# Designing a helical minibinder against an HxlR-family regulator

The starting design is a 66-residue minibinder that lays two helices against an HxlR-family transcriptional regulator from Actinomycetes. All structures and binding outcomes here are computed predictions, with no measured affinities behind them.

Target: MGTWWWTGTSTRLGVVTDTDGDGRDRLTITATHRELLDQVLDKWSLDVLNELCERPLRFSGLRRAIPAVTQKSLTATLRRLERNGIVERVVLGTRPVAVEYRITPLGKTLRPPVDAVLHWAAVHMPSIDAARDRYDREVDGQRPVGEDRASYDPS

Starting binder: MSEAEKEEKRYRIRILLLRLARRRRQLAEIKNGGGEPSEDDRHFIRATKEAMKRFIKEIKEIKRQL

Structure prediction before any mutation:
């Protein structure tokens, strides 16, 4: 009969010290969230989601759509997405055996956040490239003592 | 309709056009591969064309709203 957060003992003050109840802190990354993100947003998961959100595909179709992925990596990615309820594996027939992968209703809810991340990357890739170039120049500029190096070229 | 609502619709069209372009490239790659398409290739082509039809329909509907 209690409330969904133990407010049953704090009747007069009505105060609930509930970290989940503070709207400003609901986006705290917990250990559970880290595990989920590791499982569903890993190296190939975004590619698989990007393909399956639009239509079901067979394993071979996913390999065609994601040419860089190995069979081992795609198998592991699909298993993780299936374990987390994001993708389902459906047997279509047995002569020959035909299997199709489909995004689930839960998996479809990932389309907006995935689109947002991909859009962010597209918009900010020039800034990321500039930061990478600056870092690489600084690492290269830390050469061991004893090598002559021409003065910098300011351009 | 507000300018913010119009811009959101234009953004949605741009996303759909990017999705459509990617699917066109995928179909072109199968055509350039040569040989007879396998049953798996035919499944991929059919599924991809069905998705493209949905994108085109949605783009047209959004444009009518602008």
């Amino acid at each position: 009969m209690g409330t969904w957060w133990w407010t049953g003992t704090s009747t007069r003050l009505g105060v609930v010290t509930d970290t989940d109840g503070d709207g400003r802190d609901r986006l705290t990354i917990t250990a559970t969230h880290r595990e989920l993100l590791d499982q569903v947003l890993d190296k190939w998961s975004l590619d698989v989601l990007n393909e399956l959100c639009e239509r079901p595909l067979r394993f071979s179709g996913l390999r065609r759509a994601i040419p860089a992925v190995t069979q081992k990596s795609l198998t592991a990615t699909l298993r993780r997405l299936e374990r987390n309820g994001i993708v389902e594996r459906v047997v279509l027939g047995t002569r020959p055996v035909a299997v199709e992968y489909r995004i689930t209703p839960l998996g479809k809810t990932l389309r907006p956040p995935v689109d947002a991340v991909l859009h962010w990357a597209a918009v900010h890739m020039p800034s990321i490239d500039a930061a990478r170039d600056r870092y690489d120049r600084e690492v290269d500029g830390q050469r061991p003592v004893g090598e002559d190096r021409a003065s910098y070229d300011p351009s | 309709m507000s300018e913010a609502e119009k811009e959101e619709k234009r953004y949605r069209i741009r996303i759909l056009l990017l999705r459509l372009a990617r699917r066109r490239r995928q179909l072109a790659e199968i055509k350039n591969g040569g040989g007879e398409p396998s049953e798996d290739d035919r499944h991929f082509i059919r599924a991809t064309k069905e998705a493209m039809k949905r994108f085109i329909k949605e783009i047209k509907e959004i444009k009518r709203q602008l």

Binder helix 1 runs past the target's His119, Glu54, Glu51 and Arg64. Helix 2 covers the target stretch from Glu54 to Ala65, mixing salt bridges with nonpolar packing. Every mutation below is in the binder, and each design is built on the current lead, initially the starting design.

## Both helices along the target's Glu51 to Ala65

The first design changes arginine 23 to lysine and aspartate 40 to tryptophan. Arg23 forms salt bridges with target Glu51 and Glu54, while Asp40 pairs with target Arg58 and hydrogen bonds to Ser60. Following these mutations, the binder is predicted to bind far less tightly. No reliable placement emerges. Tryptophan plausibly fits poorly where a small acid sat, though the lysine may contribute.

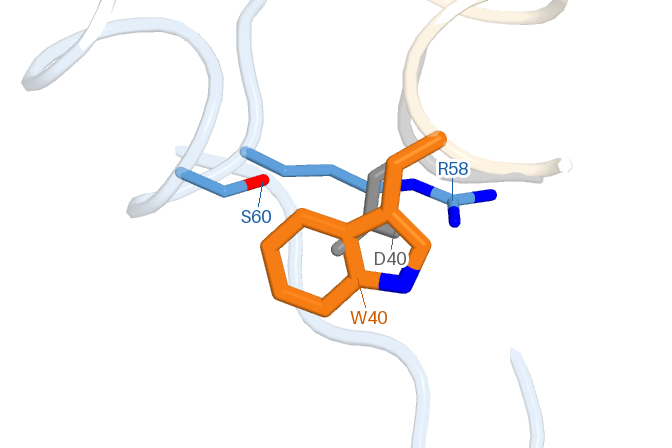
Aspartate 40 to tryptophan, laid onto the earlier pose near target Arg58 and Ser60, with the old side chain gray, the new one orange and target residues blue. The close-ups each come from a single predicted structure, whose polar contacts are dashed; the discussion ignores those that don't recur across predictions.

Next come isoleucine 30 to serine and phenylalanine 44 to tryptophan. Ile30 rests against target Arg64, and Phe44 against Leu57, Gly61, Arg64 and Ala65. The model estimates that the pair diminishes binding. Ser30 only grazes Arg64, Trp44 keeps just Gly61 and Arg64, and binder Gln26 loses its hydrogen bonds. Poorer packing at both sites is the likely cost.

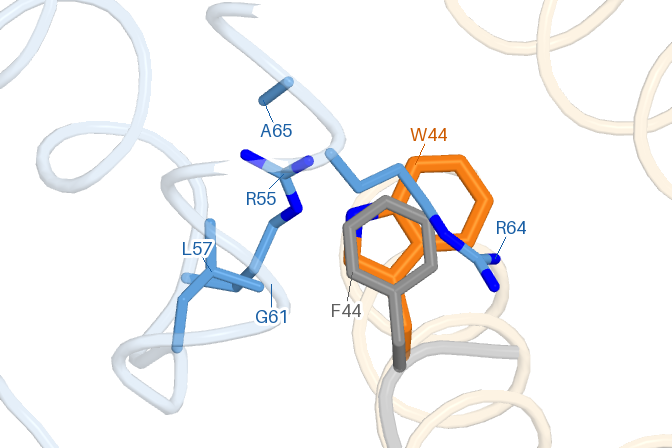
Phenylalanine 44 to tryptophan, with target Leu57, Gly61, Arg64 and Ala65.

Another design takes arginine 42 to lysine and histidine 43 to leucine. Arg42 has no lasting contact, while His43 lies against target Leu57, Arg58 and Glu100. This variant is predicted to be about equivalent to the current lead. Leu43 retains only Arg58 and binder Asp40 loses its salt bridge, but binder Leu18 gains packing on target His119 and Ala122, perhaps compensating.

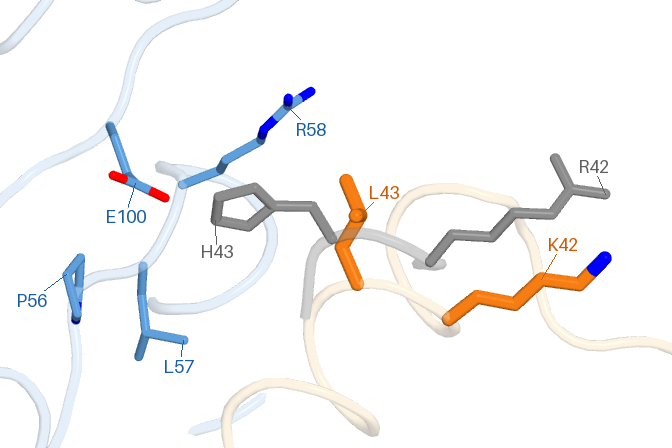
Histidine 43 to leucine and arginine 42 to lysine, with target Leu57, Arg58 and Glu100.

## Around the target's Glu54 and the flanking contacts

Now arginine 19 goes to asparagine and alanine 51 to arginine. Arg19 forms salt bridges with target Glu54 and Asp115, and Ala51 sits against target Glu54 and Arg55. Versus the current lead, predicted binding is far worse, and the placement is uncertain. Asparagine cannot make those salt bridges, and the new arginine may crowd the target's Arg55.

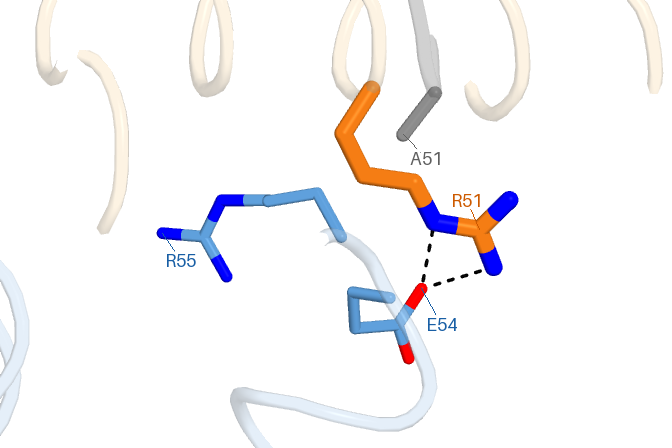
Alanine 51 to arginine, with target Glu54 and Arg55.

The next design changes both arginine 19 and arginine 54 to glutamate. Arg19 pairs with the acids just described, and binder Arg54 hydrogen bonds to the backbone of target Glu54. The prediction places this far below the current lead, with no dependable pose. Adding negative charges beside an acidic patch probably causes repulsion.

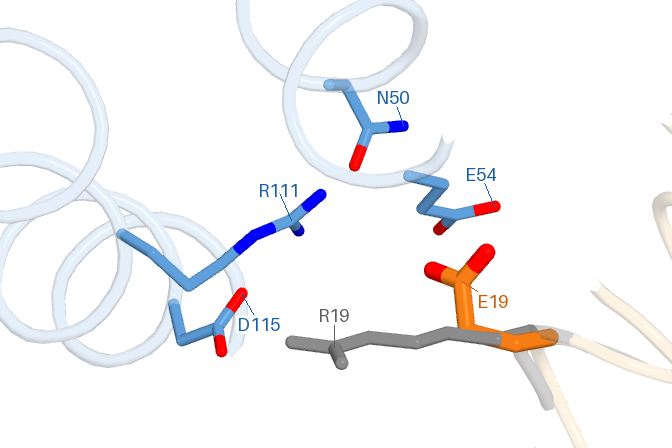
Arginine 19 to glutamate, laid onto the earlier pose near target Glu54, Arg111 and Asp115.

Then we have arginine 14 to leucine, aspartate 40 to phenylalanine and alanine 47 to isoleucine. The original residues touch target His119, Arg58 with Ser60, and Arg55, respectively. These mutations are expected to weaken the complex greatly. The model finds no convincing pose. Lost polar contacts and added bulk could each be responsible.

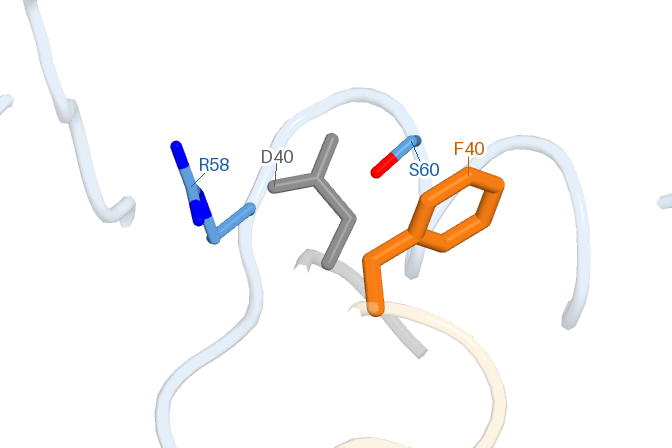
Aspartate 40 to phenylalanine, with target Arg58 and Ser60.

Arginine 19 to tyrosine comes with arginine 22 to threonine and threonine 48 to glutamate. Arg19 holds its salt bridges, Arg22 brushes target Glu51, and Thr48 hydrogen bonds to target Arg55. With these changes, the binder should bind far less tightly, according to the prediction. Its position is unresolved, possibly because less positive charge now faces the target's acids.

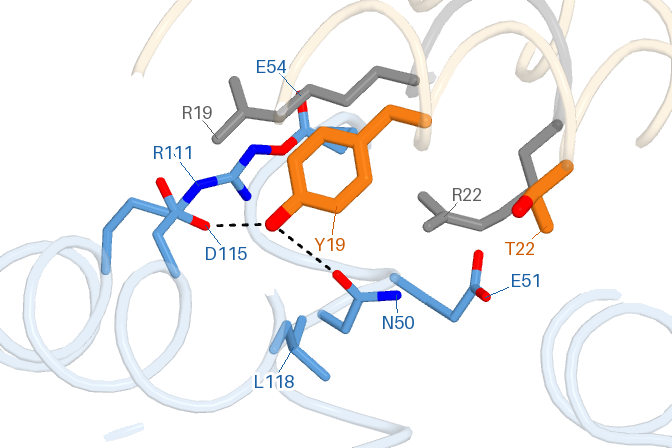
Arginine 19 to tyrosine and arginine 22 to threonine, with target Glu51, Glu54 and Asp115.

The following design combines tyrosine 11 to arginine, glutamate 39 to aspartate and alanine 51 to valine. Tyr11 leans on target His119, Glu39 pairs with target Arg58, and Ala51 meets target Glu54 and Arg55. The model estimates reduced binding. Val51 keeps alanine's partners, but Arg11 only skims the target and the shorter Asp39 has no stable contact. Those losses at the edges may explain the decline.

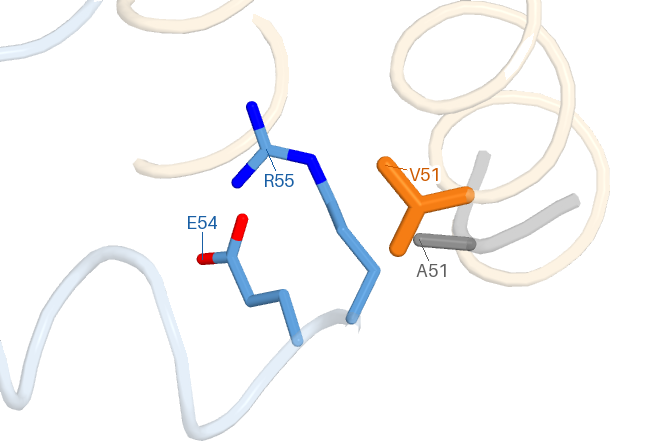
Alanine 51 to valine, with target Glu54 and Arg55.

Next are arginine 23 to asparagine, lysine 49 to arginine and phenylalanine 55 to asparagine. Arg23 pairs with target Glu51 and Glu54 but also presses against the like-charged Arg55. Lys49 makes no regular contact, and Phe55 rests on target Glu54. This variant is a stronger predicted binder and becomes the current lead, carrying all three mutations forward.

Asn23 touches the target only lightly, Arg49 stays clear, and binder Asn55 hydrogen bonds to target Glu54, on which binder Arg19 now also packs. Relieving repulsion and giving that glutamate a polar neighbor may outweigh the lost salt bridges, although no mutation is tested alone.

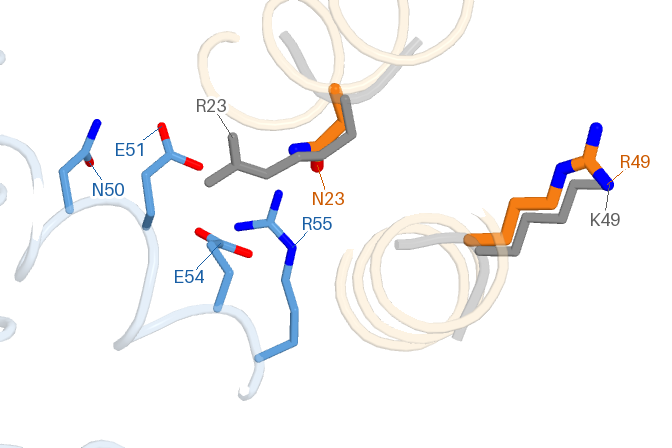
Arginine 23 to asparagine and lysine 49 to arginine, with target Glu51, Glu54 and Arg55.

## The surface around the target's Gly61 and Arg64

On this new lead, arginine 19 goes to proline, glutamate 39 to glutamine and phenylalanine 44 to methionine. Arg19 engages target Asn50, Glu54 and Asp115, Glu39 now just grazes Arg58, and Phe44 covers Leu57, Gly61 and Arg64. Predicted binding is far worse than the current lead's, with no trustworthy pose. Proline removes the charge and probably disrupts helix 1, so methionine's effect is hard to judge.

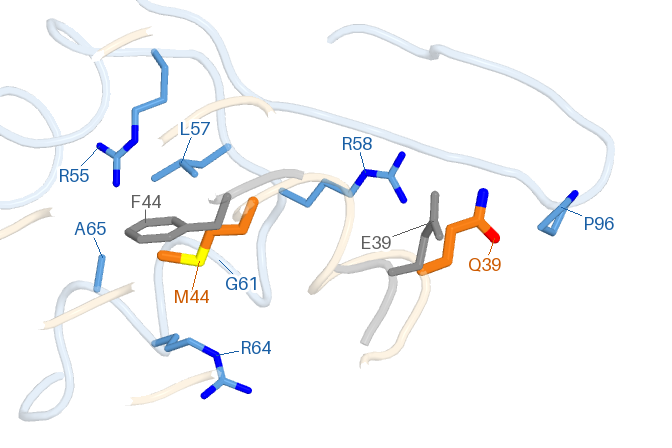
Phenylalanine 44 to methionine and glutamate 39 to glutamine, with target Leu57, Arg58, Gly61 and Arg64.

Another design uses arginine 19 to tryptophan, isoleucine 30 to tyrosine and phenylalanine 44 to leucine. Arg19 faces the target's acids, while Ile30 and Phe44 both touch target Arg64. The calculation puts it far below the current lead and cannot place it reliably. Losing the charge while reshaping the packing is probably too disruptive.

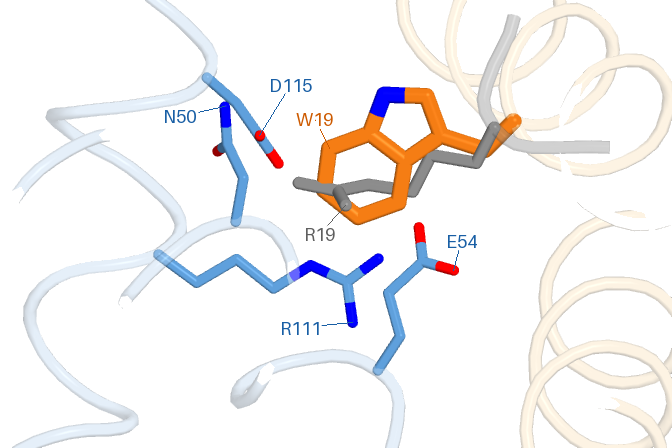
Arginine 19 to tryptophan, with target Asn50, Glu54, Arg111 and Asp115.

Then come aspartate 41 to glutamine, phenylalanine 44 to serine and alanine 51 to lysine. Asp41 pairs with target Arg64, Phe44 covers target Gly61, and Ala51 adjoins target Arg55. Expect a much weaker complex here. No clear pose is found. Serine is presumably too small to replace the ring, glutamine drops a complementary charge, and lysine could repel Arg55.

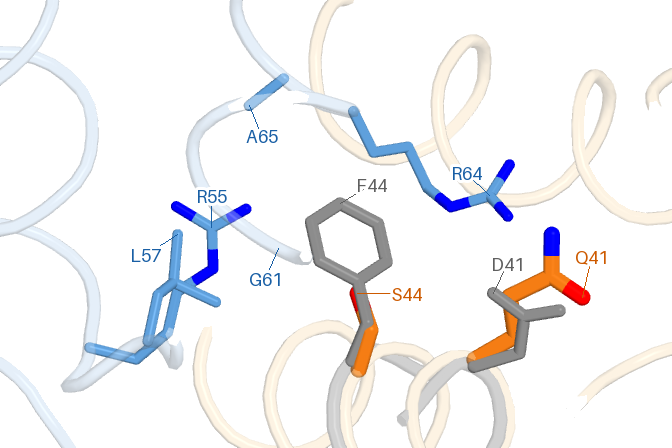
Phenylalanine 44 to serine and aspartate 41 to glutamine, laid onto the earlier pose near target Leu57, Gly61 and Arg64.

The next design changes arginine 22 to lysine and glutamine 26 to leucine. In the current lead, Arg22 pairs with target Glu51 and hydrogen bonds to Ala65's backbone, while Gln26 hydrogen bonds to target Glu51 and Arg55. Following these mutations, the binder is predicted to bind more tightly, and both carry forward into a new lead.

Lys22 preserves arginine's contacts, and Leu26 packs against target Arg64 and Ala65. An arginine's stem offers nonpolar surface, so this packing is a plausible source of the gain, though lysine may share the credit. The improvement comes despite binder Ile15 losing contacts and Arg19 losing its salt bridge to target Asp115.

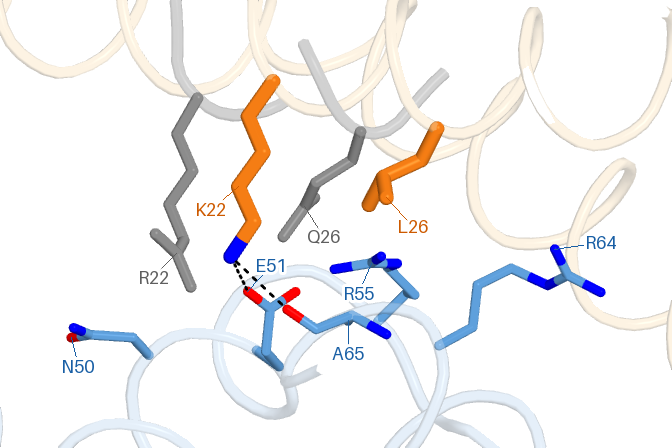
Arginine 22 to lysine and glutamine 26 to leucine, with target Glu51, Arg55, Arg64 and Ala65.

## The edge at the target's Arg58 and Ser60

Here lysine 22 returns to arginine, alongside glutamate 39 to aspartate and aspartate 40 to methionine. Lys22 pairs with target Glu51, Glu39 brushes Arg58, and Asp40 engages Arg58 and Ser60. The model estimates sharply diminished binding. Arg22 keeps the same partners, but Asp39 has none and Met40 merely rests on Ser60. The pose shifts and helix 2 loses other packing, suggesting that Asp40 helps hold it in register.

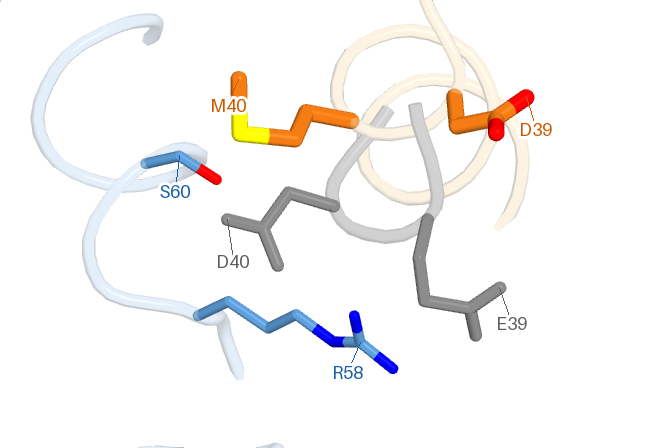
Aspartate 40 to methionine and glutamate 39 to aspartate, with target Arg58 and Ser60.

Aspartate 40 to glutamate is then combined with alanine 51 to aspartate and arginine 54 to glutamate. Asp40 contacts target Arg58 and Ser60, and the other two residues touch target Glu54. This variant is a far weaker predicted binder, without a credible pose. The new acids near Glu54 are likely culprits, so this says little about glutamate at position 40.

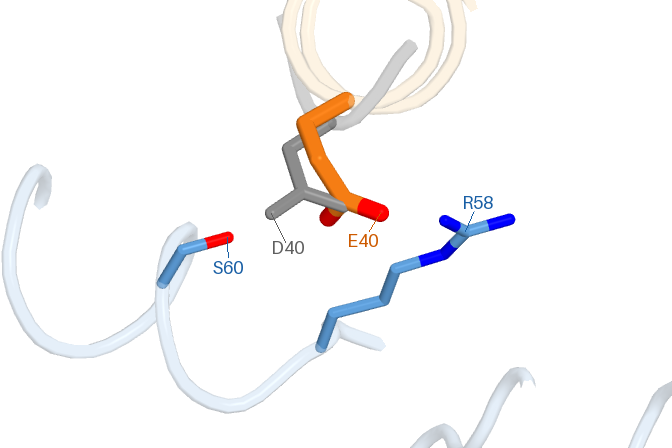
Aspartate 40 to glutamate, laid onto the earlier pose near target Arg58 and Ser60.

## The central contacts at the target's Glu54 and Gly61

Now arginine 19 goes to glutamate and phenylalanine 44 to methionine. Arg19 pairs with target Glu54, and Phe44 lies over Leu57, Gly61 and Arg64. Versus the current lead, the design is predicted to bind far worse. It docks differently, with Glu19 disengaged and Met44 against target Arg89, Val99 and Tyr101. Charge reversal and loss of the ring probably undermine the original site.

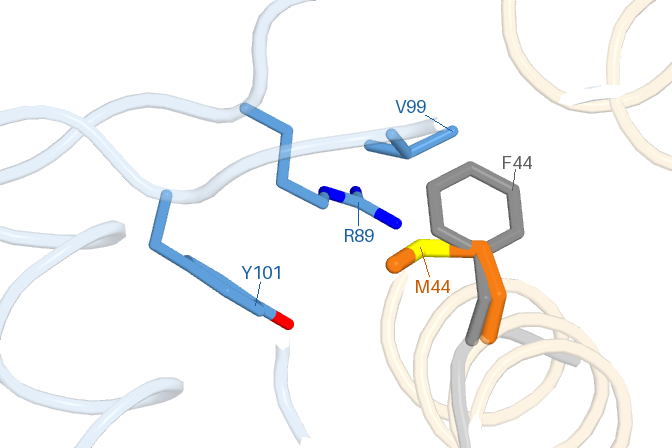
Phenylalanine 44 to methionine, with the old binder laid onto the new pose near target Arg89, Val99 and Tyr101.

Another design has arginine 12 to lysine, phenylalanine 44 to aspartate and arginine 54 to lysine. Arg12 has no consistent partner, Phe44 covers its usual patch, and binder Arg54 bonds to the backbone of target Glu54. The prediction ranks it far below the current lead. In a different pose, neither lysine engages steadily, and Asp44 meets target Arg58, Arg89 and Val99. A small acid seems a poor substitute for the ring's packing.

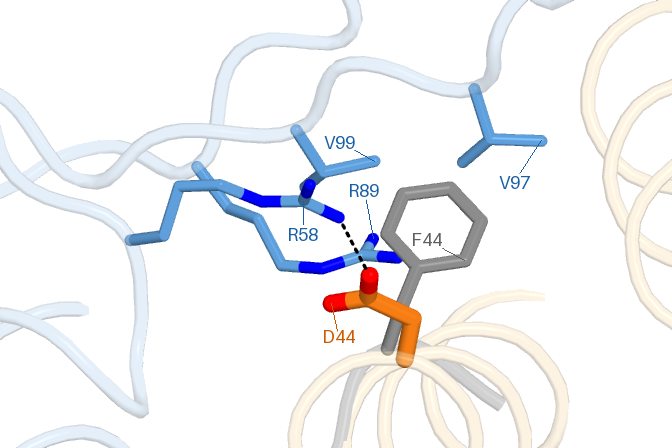
Phenylalanine 44 to aspartate, with the old binder laid onto the new pose near target Arg58, Arg89 and Val99.

Arginine 19 to glutamine is tried with asparagine 23 to threonine and phenylalanine 44 to leucine. Arg19 and Asn23 now both bond to target Glu54, and Phe44 covers target Gly61. These mutations are expected to weaken the complex severely. The binder relocates, leaving Gln19 and Thr23 without steady partners and Leu44 on target Val99. Loosening both helices' holds at once is the likely reason.

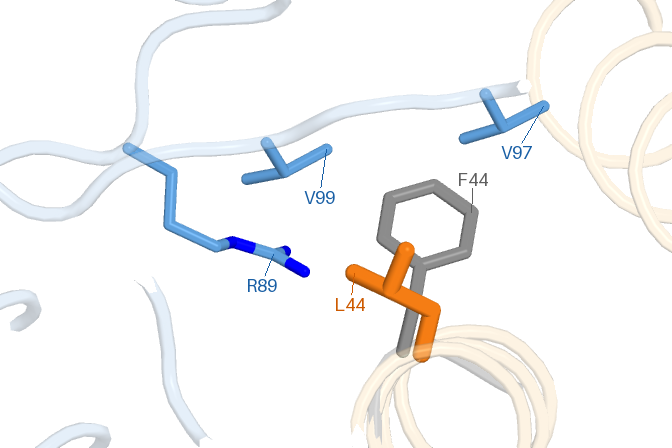
Phenylalanine 44 to leucine, with the old binder laid onto the new pose near target Arg89, Val97 and Val99.

## The whole interface

The best design carries Lys22, Asn23, Leu26, Arg49 and Asn55. It is predicted to bind far better than the start, with a confidently modelled interface.

Final binder: MSEAEKEEKRYRIRILLLRLAKNRRLLAEIKNGGGEPSEDDRHFIRATREAMKRNIKEIKEIKRQL

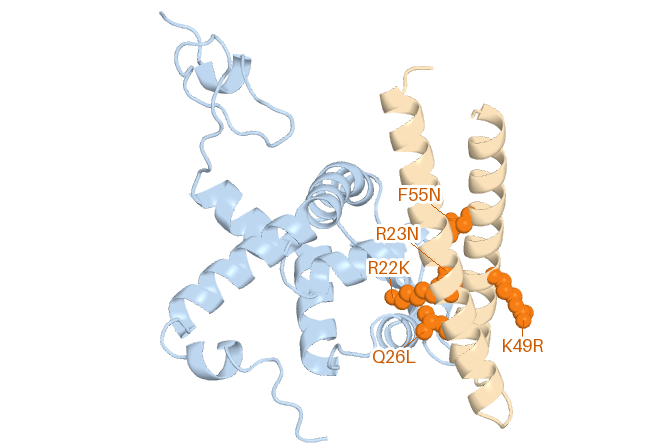
The final complex, with the target pale blue, the binder pale orange and the side chains that differ from the start as orange spheres.

Since mutations always came in groups, preferences at single positions are inferences. On helix 1, the predictions favor positive charge at Arg19 and Lys22, facing target Glu54 and Glu51, and a small neutral hydrogen bonder at position 23. Nonpolar Leu26 and Ile30 suit the surface at target Arg64, while Tyr11 covers target His119.

On helix 2, they favor phenylalanine at position 44, lying over target Leu57, Gly61 and Arg64, with Asp40 and Asp41 pairing with target Arg58 and Arg64. Small residues at 47, 48 and 51 fit against target Arg55, and binder Arg54 reaches the backbone of target Glu54. Binder position 43 appears more forgiving, and neither Arg49 nor Asn55 has a clear contact in the final model.

The predictions argue against new acids near target Glu54, extra positive charge beside target Arg55, bulky nonpolar residues at binder position 40, and replacing the binder's Arg19 or Phe44.